Antibody Fv design against a NUMOD4 motif-containing HNH endonuclease

The target is a NUMOD4 motif-containing HNH endonuclease from the Bacillus cereus group.

Target sequence: MKEQWREIAGFEGYYVSDLGNVKGRRGTILKQQLNDATGYYHVNIRKDGKPRTNTIHRLVAEAFLPEIEGKPQVNHKDGDKTNNNIENLEWVSASENRKHAYANGLIRNIEERSIKAGIGARNNLGKKVILTHKDGRVLTFDSIRQAADEMNLDRRTLMRVAQKKKNYNSIKGYKVELV

Starting Fv, numbered sequentially along each chain: VH: DVQLQESGPSLVKPSQTLSLTCSVTGDSVASGMWSWIRKFPGNRLEYMGYVFGDGDKFYNPSLKSRISITRDTSKNQYYLDLNSVTTEDTATYYCANGGLRYWGQGTLVTVSA VL: DIVLTQSPATLSVTPGNSVSLSCRASQSINKYLHWYQQKSHESPRLLIKYATTLESGIPSRFSGSGSGTDFTLSINSVETEDFGMYFCQQSYSNNYTFGGGTKLEIK

Structure prediction before any mutation:
């Protein structure tokens, strides 16, 4: 089966393939770099003369997969972040991505994942809320406000637990995660 | 700026090989991606294939047994060879860059006895 | 092959009026759809790339919309220099294909 190449929108002369290769303006395959912190491969490609870092899995998904409203993230189906073949990639929601990682044992601790997902301080407003009780119960709400109202919990305390503030590890036996 | 110009015969007899040259200025054929396209009578456009700077090639499956796209970096030219032509290969032939932003002026090739 | 179906085949318009030209793909091609104008005895001229991005030097009366399978080229207030052939082209596959064209002519 012949490798399919598509020009990367917004990056004239750069091409990405359905196998996860990138060709630069010289028509040769670019060396990819691994980000050790995330485990994702990326390339630096130029737009308007300025280098822009682009992850391979997003380049492939944006070029080859139909966009799905409400699913802005790209998941590696086999859990191998180095496998950027189109067959291994899918658009997912943040919720779906977290559930996939949890189900596959890729995330050891919901608190650790919540810290990663909560980078940008303003990302927490309006996010869905997952409460996980130490006995295994899981409750999902559309917002911190809804969770606080429905569970009769203090909203500020709930947010502090969600944000992993010092000495705010749980609330009434629940760990809190924003998605 | 990139300029492309086709050259070659305007008349080719059936069963012969159609050979065209694209001369490129403003960019190097040793890099990038370079294409051939043809337009039949009746305004139908057909993409024929490309060559990348690393030598990687693609040919339209309808032409793959008859087509060859090659290049000469010392002359900054690339070429189309189409074997065993018939009257159905009569068309205006264009060379273009990989994004199909820069086109040659086109050259009409008539295939007739 | 990805088939691009353009409609109408011919569109007659009085200068100053606005028109829309349709291109439909036989499968999803995301935004890998481009629009060209070709006047008599000229090579194709890129107008719109990636469905919606106006090419540098093209008048702002041209615009593109759509994604997936249904795409539209719009010309607001057609001018006499706009008459000619219009083609859509997909770059989603290595085997690029073109639509059959729409002839824009004076009414």
């Amino acid at each position: 089966m012949k490798e399919q190449w598509r020009e990367i929108a917004g990056f004239e002369g750069y091409y990405v393939s359905d196998l996860g290769n990138v060709k630069g303006r010289r028509g040769t395959i670019l060396k990819q770099q691994l980000n050790d912190a995330t485990g994702y491969y990326h390339v630096n490609i130029r737009k308007d003369g300025k280098p822009r870092t682009n992850t391979i899995h997003r380049l492939v998904a944006e070029a080859f997969l139909p966009e799905i409203e409400g699913k802005p993230q790209v998941n590696h189906k086999d859990g191998d972040k180095t496998n950027n073949n189109i067959e291994n990639l899918e658009w997912v929601s943040a919720s779906e991505n977290r559930k996939h990682a949890y189900a596959n044992g890729l995330i050891r601790n919901i608190e650790e994942r919540s810290i990663k997902a909560g980078i940008g301080a303003r990302n927490n407003l309006g996010k869905k809320v997952i409460l996980t009780h130490k006995d295994g119960r899981v409750l999902t709400f559309d917002s911190i406000r809804q969770a606080a109202d429905e569970m009769n919990l203090d909203r500020r305390t709930l947010m502090r637990v969600a944000q992993k503030k010092k000495n705010y590890n749980s609330i009434k036996g629940y760990k809190v995660e924003l998605v | 700026d990139v300029q492309l110009q086709e050259s070659g015969p305007s008349l080719v007899k059936p069963s012969q090989t159609l050979s065209l040259t694209c001369s490129v200025t403003g960019d190097s054929v040793a890099s990038g991606m370079w294409s051939w396209i043809r337009k039949f009578p009746g305004n139908r456009l057909e993409y024929m294939g490309y060559v990348f700077g690393d030598g990687d090639k693609f040919y339209n499956p309808s032409l793959k047994s008859r087509i060859s796209i090659t290049r000469d970096t010392s002359k900054n030219q690339y070429y189309l060879d189409l074997n065993s032509v018939t009257t159905e290969d009569t068309a205006t032939y264009y060379c273009a860059n990989g994004g199909l932003r820069y086109w040659g002026q086109g050259t009409l090739v008539t295939v007739s006895a | 092959d990805i088939v691009l179906t353009q409609s109408p085949a011919t569109l007659s318009v009085t200068p100053g009026n606005s028109v829309s030209l349709s291109c439909r793909a036989s499968q999803s091609i995301n935004k890998y759809l481009h629009w060209y104008q070709q006047k008599s005895h000229e090579s194709p001229r890129l107008l719109i790339k990636y469905a919606t991005t106006l090419e540098s030097g093209i008048p702002s009366r041209f615009s593109g919309s759509g994604s997936g399978t249904d795409f539209t080229l719009s010309i607001n207030s057609v001018e006499t220099e706009d008459f000619g052939m219009y083609f859509c082209q997909q770059s989603y596959s290595n085997n690029y294909t073109f639509g059959g064209g729409t002839k824009l002519e004076i009414k």

Every structure and every verdict on binding here comes from prediction, not measurement.

What happens with heavy-chain Ser31→Ala and Phe52→Glu plus light-chain Tyr32→Ala?

The mutant is predicted to bind worse than the starting design, which remains the incumbent. Losing aromatic surface may hurt, but neither antibody is placed reliably enough to compare contacts.

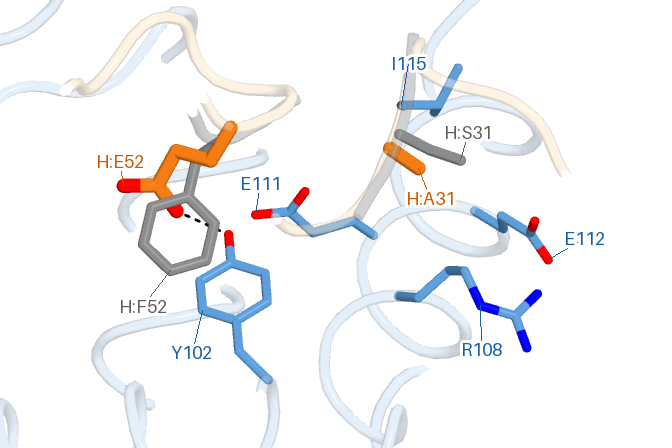
Heavy-chain Phe52→Glu and Ser31→Ala (old gray, new orange) near target Tyr102, Arg108 and Glu111 (blue), with the old binder overlaid on the new pose. These views use one predicted model apiece and draw its polar contacts as dashes; the text goes by what most predictions agree on, which may be fewer bonds.

How do heavy-chain Gly53→Asn, Asp54→Glu and Asp56→Tyr fare?

Predicted binding is reduced. All three enlarge CDR-H2 residues, but the binding position stays uncertain, so contacts offer no explanation.

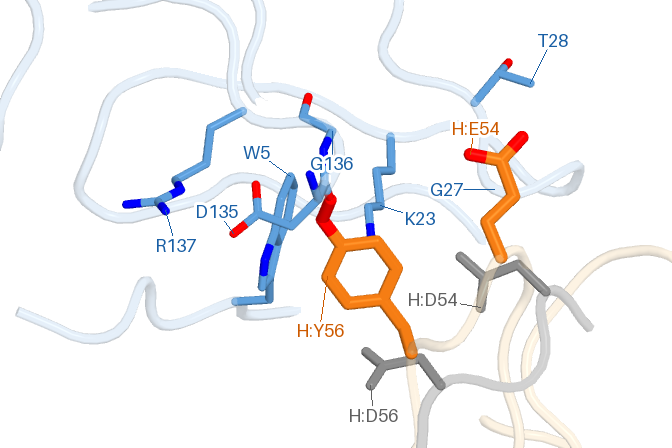
Heavy-chain Asp56→Tyr and Asp54→Glu with target Trp5, Lys23 and Thr28.

What about heavy-chain Ser31→Arg, Met33→Leu and Asp54→Gly?

The modelled interface deteriorates. The loops become more positive, though without a dependable placement, charge cannot be singled out as the cause.

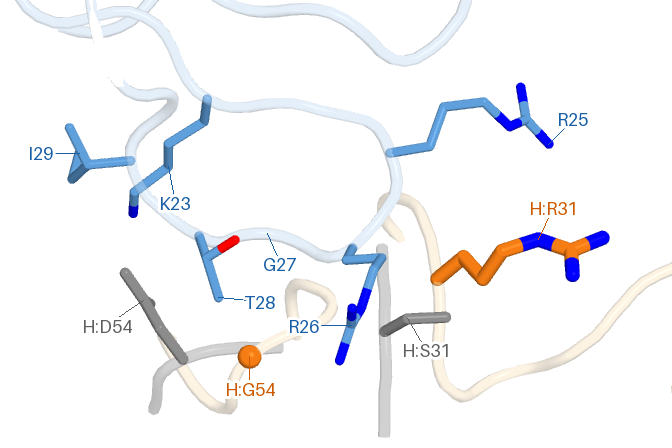
Heavy-chain Asp54→Gly and Ser31→Arg with target Lys23, Arg25 and Arg26.

What comes of heavy-chain Gly32→Tyr and Tyr50→Glu?

The pair is predicted to destabilize the complex. One adds bulk and the other trades a ring for a charge, but their contacts are unresolved.

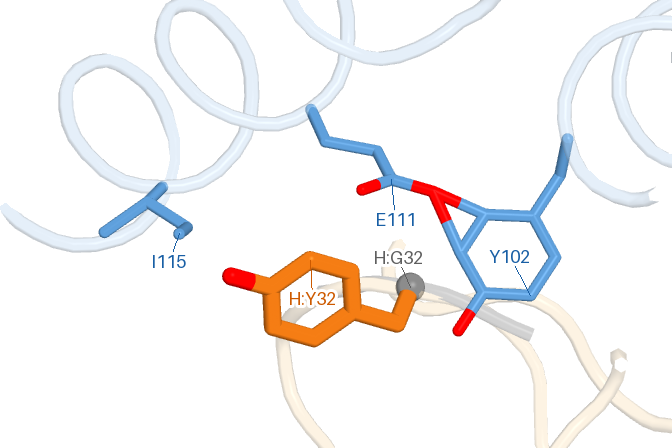
Heavy-chain Gly32→Tyr near target Tyr102, Glu111 and Ile115, with the old binder overlaid on the new pose.

How does heavy-chain Gly98→Val do with light-chain Asn30→Trp and Tyr50→Glu?

This mutant is predicted to bind worse. Three loops change at once, and no trustworthy arrangement emerges to show why.

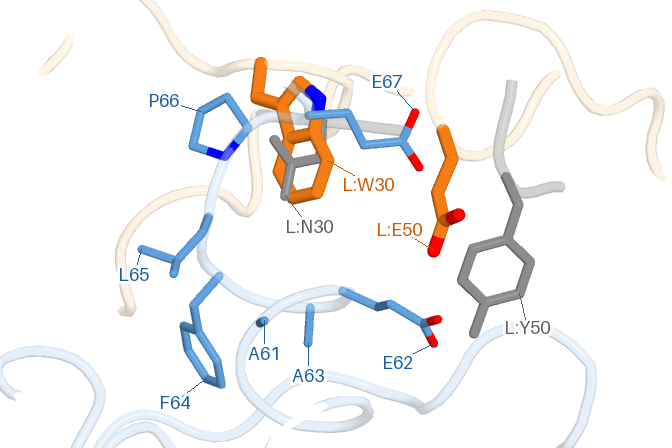
Light-chain Asn30→Trp and Tyr50→Glu with target Ala61 through Glu67.

What does heavy-chain Asp54→Asn do alone?

It reduces predicted binding. Asparagine keeps the shape but drops the charge, so the acid may be useful here, although the docking is too uncertain to name a partner.

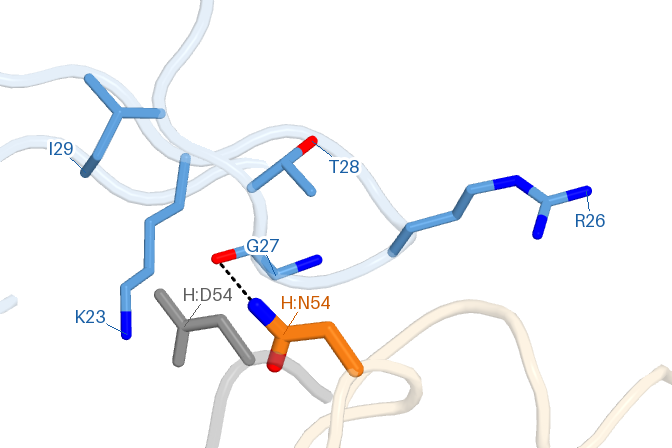
Heavy-chain Asp54→Asn with target Lys23, Arg26 and Gly27.

What does light-chain Tyr92→Phe do alone?

Predicted binding is greatly improved, and this mutant becomes the incumbent. The previously unsettled antibody now has a defined site: in CDR-L3, Phe92 makes a backbone hydrogen bond to target Arg6 and rests against target Ala63, Phe64, Leu65 and Pro66. Only a hydroxyl is removed, which suggests that this largely nonpolar patch prefers a bare ring.

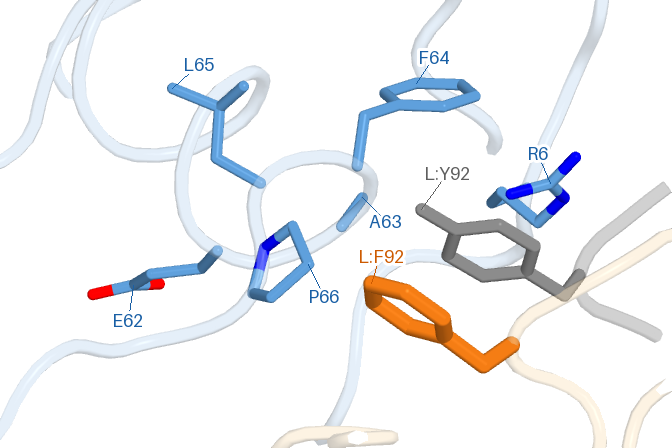
Light-chain Tyr92→Phe with target Arg6 and Glu62 through Pro66.

What follows from heavy-chain Asp56→Asn and light-chain Ser28→Val?

The modelled interface improves, and both changes join the incumbent. Heavy-chain Asp56 had a salt bridge to target Lys2, whereas asparagine only grazes Lys2 and Trp5. Light-chain Val28 keeps serine's contact with target Pro66 and adds Glu67, while light-chain Tyr32 gains contact with target Arg6. Heavy-chain Asp54 leaves target Gly27, and heavy-chain Lys57 loses its backbone hydrogen bond to target Lys2. Better light-chain packing may outweigh these losses, but neither change is tested alone.

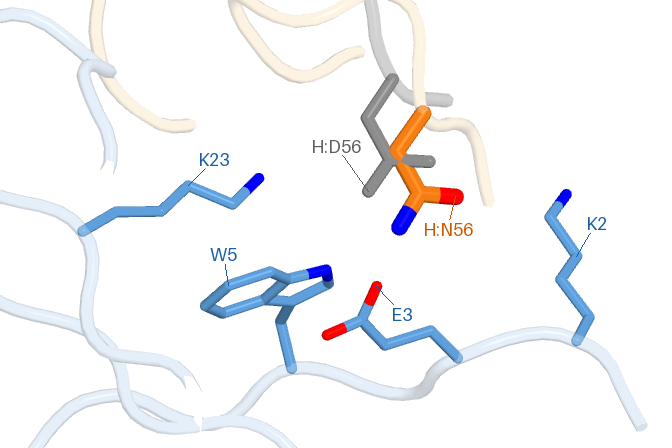
Heavy-chain Asp56→Asn with target Lys2, Glu3 and Trp5.

What happens with heavy-chain Asn97→Val and Arg101→Tyr plus light-chain Ser91→Tyr?

The mutant is predicted to bind far worse. In CDR-H3, position 97 loses its faint contact with target Glu12, and position 101 exchanges a salt bridge to Glu12 for packing against it and a hydrogen bond to target Glu7. Light-chain Tyr91, despite its bulk, only skims target Arg6, as serine did, and Glu7. Light-chain Tyr32 loses its packing with target Arg6, possibly through crowding.

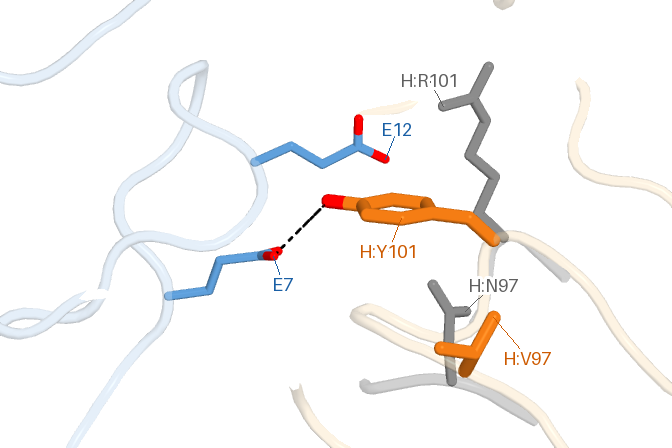
Heavy-chain Arg101→Tyr and Asn97→Val with target Glu7 and Glu12.

And heavy-chain Arg101→Tyr by itself?

Predicted binding is essentially unchanged, so the incumbent stays. Tyrosine hydrogen-bonds to target Glu7 and lies against Glu7 and Glu12, apparently compensating for the lost salt bridge. The preceding decline therefore probably involves one or both of the other changes.

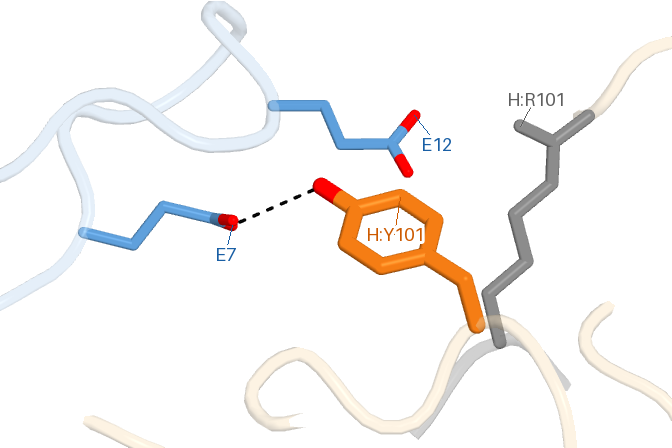
Heavy-chain Arg101→Tyr with target Glu7 and Glu12.

What if heavy-chain Ser31→Arg accompanies Arg101→Tyr?

The modelled interface is about as good as the incumbent's, and the pair is not kept. Heavy-chain Ser31 touched target Arg25 and Arg26, while arginine retains only Arg26. Heavy-chain Tyr101 behaves as before. New contacts of heavy-chain Phe52 with target Trp5 and light-chain Phe92 with target Leu65 bring no net gain.

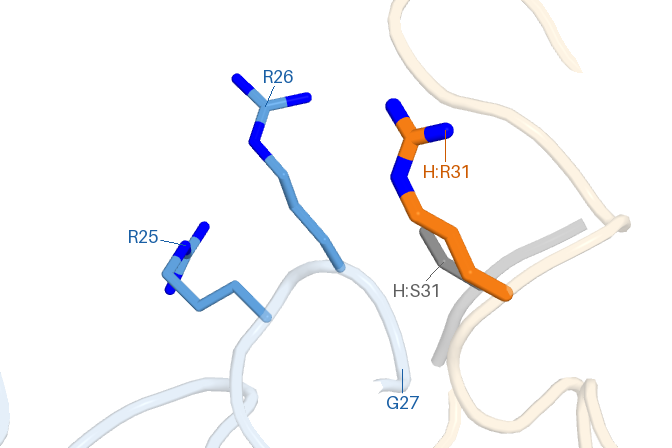
Heavy-chain Ser31→Arg with target Arg25, Arg26 and Gly27.

How do heavy-chain Met33→Phe, Phe52→Trp and Arg101→Tyr fare?

Together they are predicted to stabilize the complex, and all three enter the incumbent. Heavy-chain position 33 still meets target Tyr15, position 52 still meets target Tyr15 and Lys23, and Tyr101 again engages target Glu7 and Glu12. Heavy-chain Ser31 loses target Arg26, and heavy-chain Asp54 loses its salt bridge to target Lys23. Since Arg101→Tyr alone is neutral, the gain plausibly involves one or both of the other rings covering the same patch more fully.

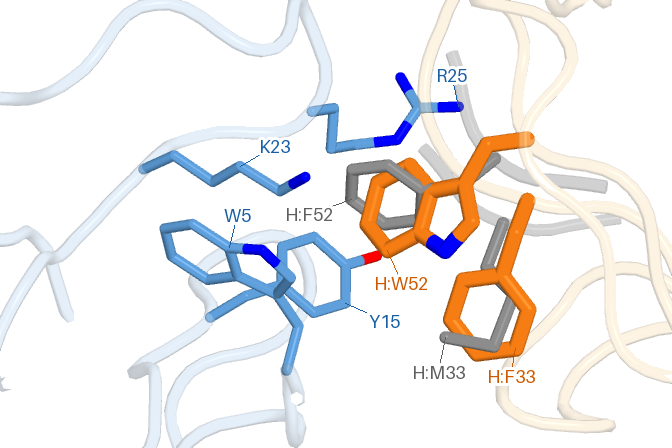
Heavy-chain Phe52→Trp and Met33→Phe with target Trp5, Tyr15 and Lys23.

What comes of heavy-chain Ser31→Thr and Asn56→Gly?

Predicted binding stays about level, and neither is retained. Threonine keeps serine's contact with target Arg25, adds a hydrogen bond to it and reaches Arg26. Glycine gives up a marginal contact with target Lys2. The effects may be small or may cancel.

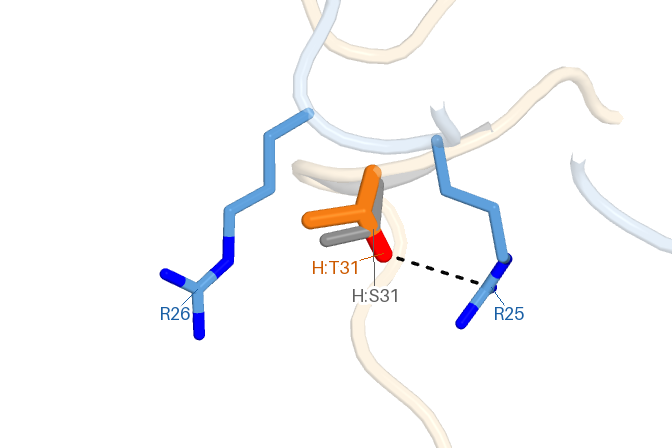
Heavy-chain Ser31→Thr near target Arg25 and Arg26, with the old binder overlaid on the new pose.

What does heavy-chain Tyr102→Arg do?

It leaves predicted binding roughly unchanged, and the incumbent stands. Tyrosine only brushed target Glu12, and arginine finds no lasting partner, so the added charge yields no salt bridge.

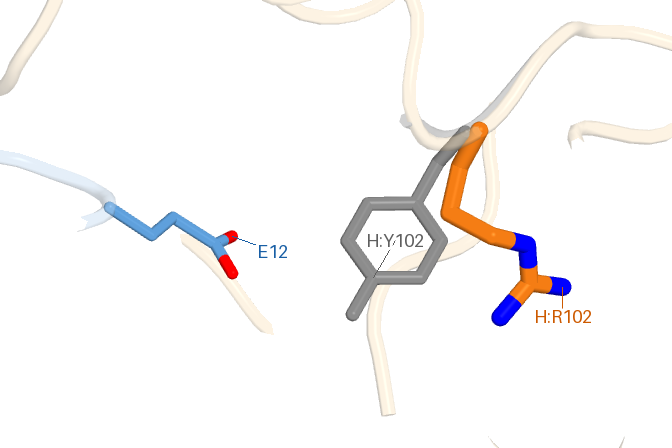
Heavy-chain Tyr102→Arg with target Glu12.

What about heavy-chain Gly32→Arg and Tyr101→Ser with light-chain Ser93→Ile?

The modelled interface deteriorates sharply. Heavy-chain Gly32 shared a backbone-to-backbone hydrogen bond with target Arg25, but arginine merely grazes Arg25 and Gly13. Target Arg25 also loses its salt bridge with heavy-chain Asp27 and its contact with heavy-chain Ser31. Heavy-chain Ser101 no longer holds target Glu7 or Glu12, while light-chain position 93 remains at the fringe of target Arg6.

A new salt bridge from light-chain Lys49 to target Glu12 and a hydrogen bond from light-chain Asn94 to target Arg6 do not compensate. Bulk and like charge beside target Arg25, and the missing ring at heavy-chain 101, are both plausible causes.

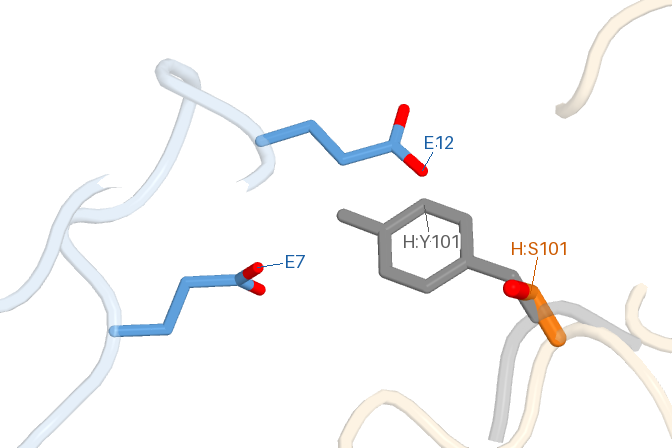
Heavy-chain Tyr101→Ser with target Glu7 and Glu12.

What follows from heavy-chain Ser31→Ala and light-chain Asn30→Thr?

Predicted binding is greatly reduced. Heavy-chain Ala31 keeps contact with target Arg25 and adds a backbone hydrogen bond. Light-chain Asn30, however, hydrogen-bonded to the backbone of target Glu62, Leu65 and Glu67, whereas threonine simply leans on Pro66. Light-chain Phe92 also leaves target Ala63, Phe64 and Pro66 and settles against Arg6. Losing the amide is the likelier cause, though it is not isolated.

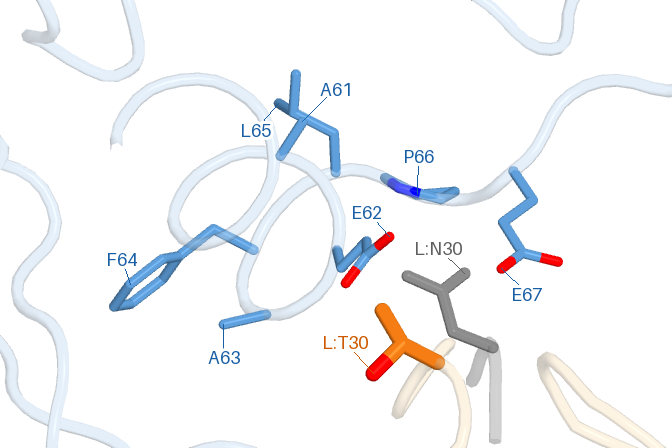
Light-chain Asn30→Thr with target Ala61 through Glu67.

How does light-chain Tyr32→Arg fare?

The mutant is predicted to bind about as well as the incumbent and is not adopted. Arginine preserves the hydrogen bond to the backbone of target Glu7 and the contact with Ala63, but drops Arg6 and Ala9. Light-chain Phe92 trades target Ala63 for Leu65. The preserved interactions may matter more than the ring.

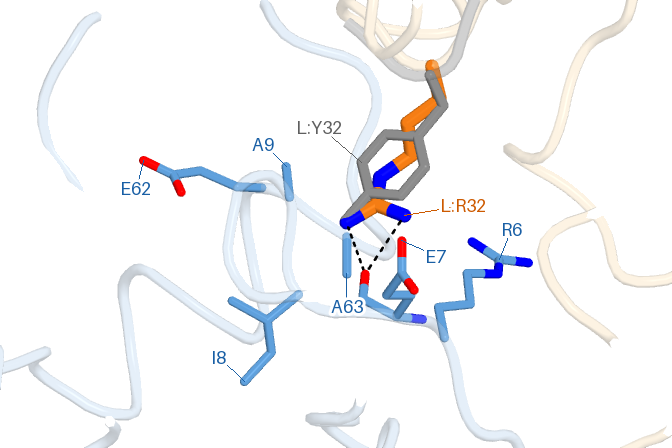
Light-chain Tyr32→Arg with target Arg6, Glu7, Ala9 and Ala63.

The best design overall carries heavy-chain Met33→Phe, Phe52→Trp, Asp56→Asn and Arg101→Tyr with light-chain Ser28→Val and Tyr92→Phe. It has a confidently modelled interface and is predicted to bind far better than the start.

Final sequence: VH: DVQLQESGPSLVKPSQTLSLTCSVTGDSVASGFWSWIRKFPGNRLEYMGYVWGDGNKFYNPSLKSRISITRDTSKNQYYLDLNSVTTEDTATYYCANGGLYYWGQGTLVTVSA VL: DIVLTQSPATLSVTPGNSVSLSCRASQVINKYLHWYQQKSHESPRLLIKYATTLESGIPSRFSGSGSGTDFTLSINSVETEDFGMYFCQQSFSNNYTFGGGTKLEIK

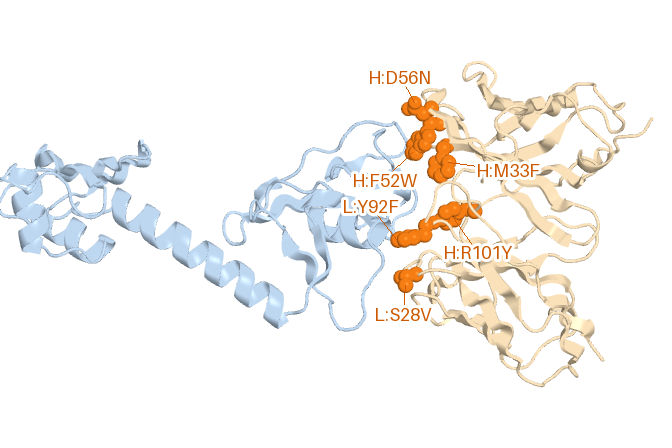
The whole final complex, with the target pale blue, the binder pale orange and the changed side chains as orange spheres.

What does this target want from a binder?

On the light chain, the predictions most clearly favor phenylalanine over tyrosine at 92, against target Ala63 through Pro66. They also appear to favor an amide at 30 to bond with the target backbone, and a side chain at 32, tyrosine or arginine, that reaches the backbone of target Glu7. Light-chain Val28 against target Pro66 is favored jointly with heavy-chain Asn56. Light-chain Tyr50 and Asn94 add hydrogen bonds to target Glu7 and Gln4, respectively.

On the heavy chain, the favored combination has aromatic rings at 33 and 52 over target Tyr15, with Asp27 and Gly32 holding target Arg25. Arginine or tyrosine serves at heavy-chain 101 beside target Glu12, and heavy-chain 31 and 102 tolerate some variation.

The predictions argue against combinations that put bulk at heavy-chain 32 while shrinking 101, pair heavy-chain Val97 with light-chain Tyr91, or replace light-chain Asn30. Overall, they seem to favor close packing and backbone hydrogen bonds over keeping every salt bridge.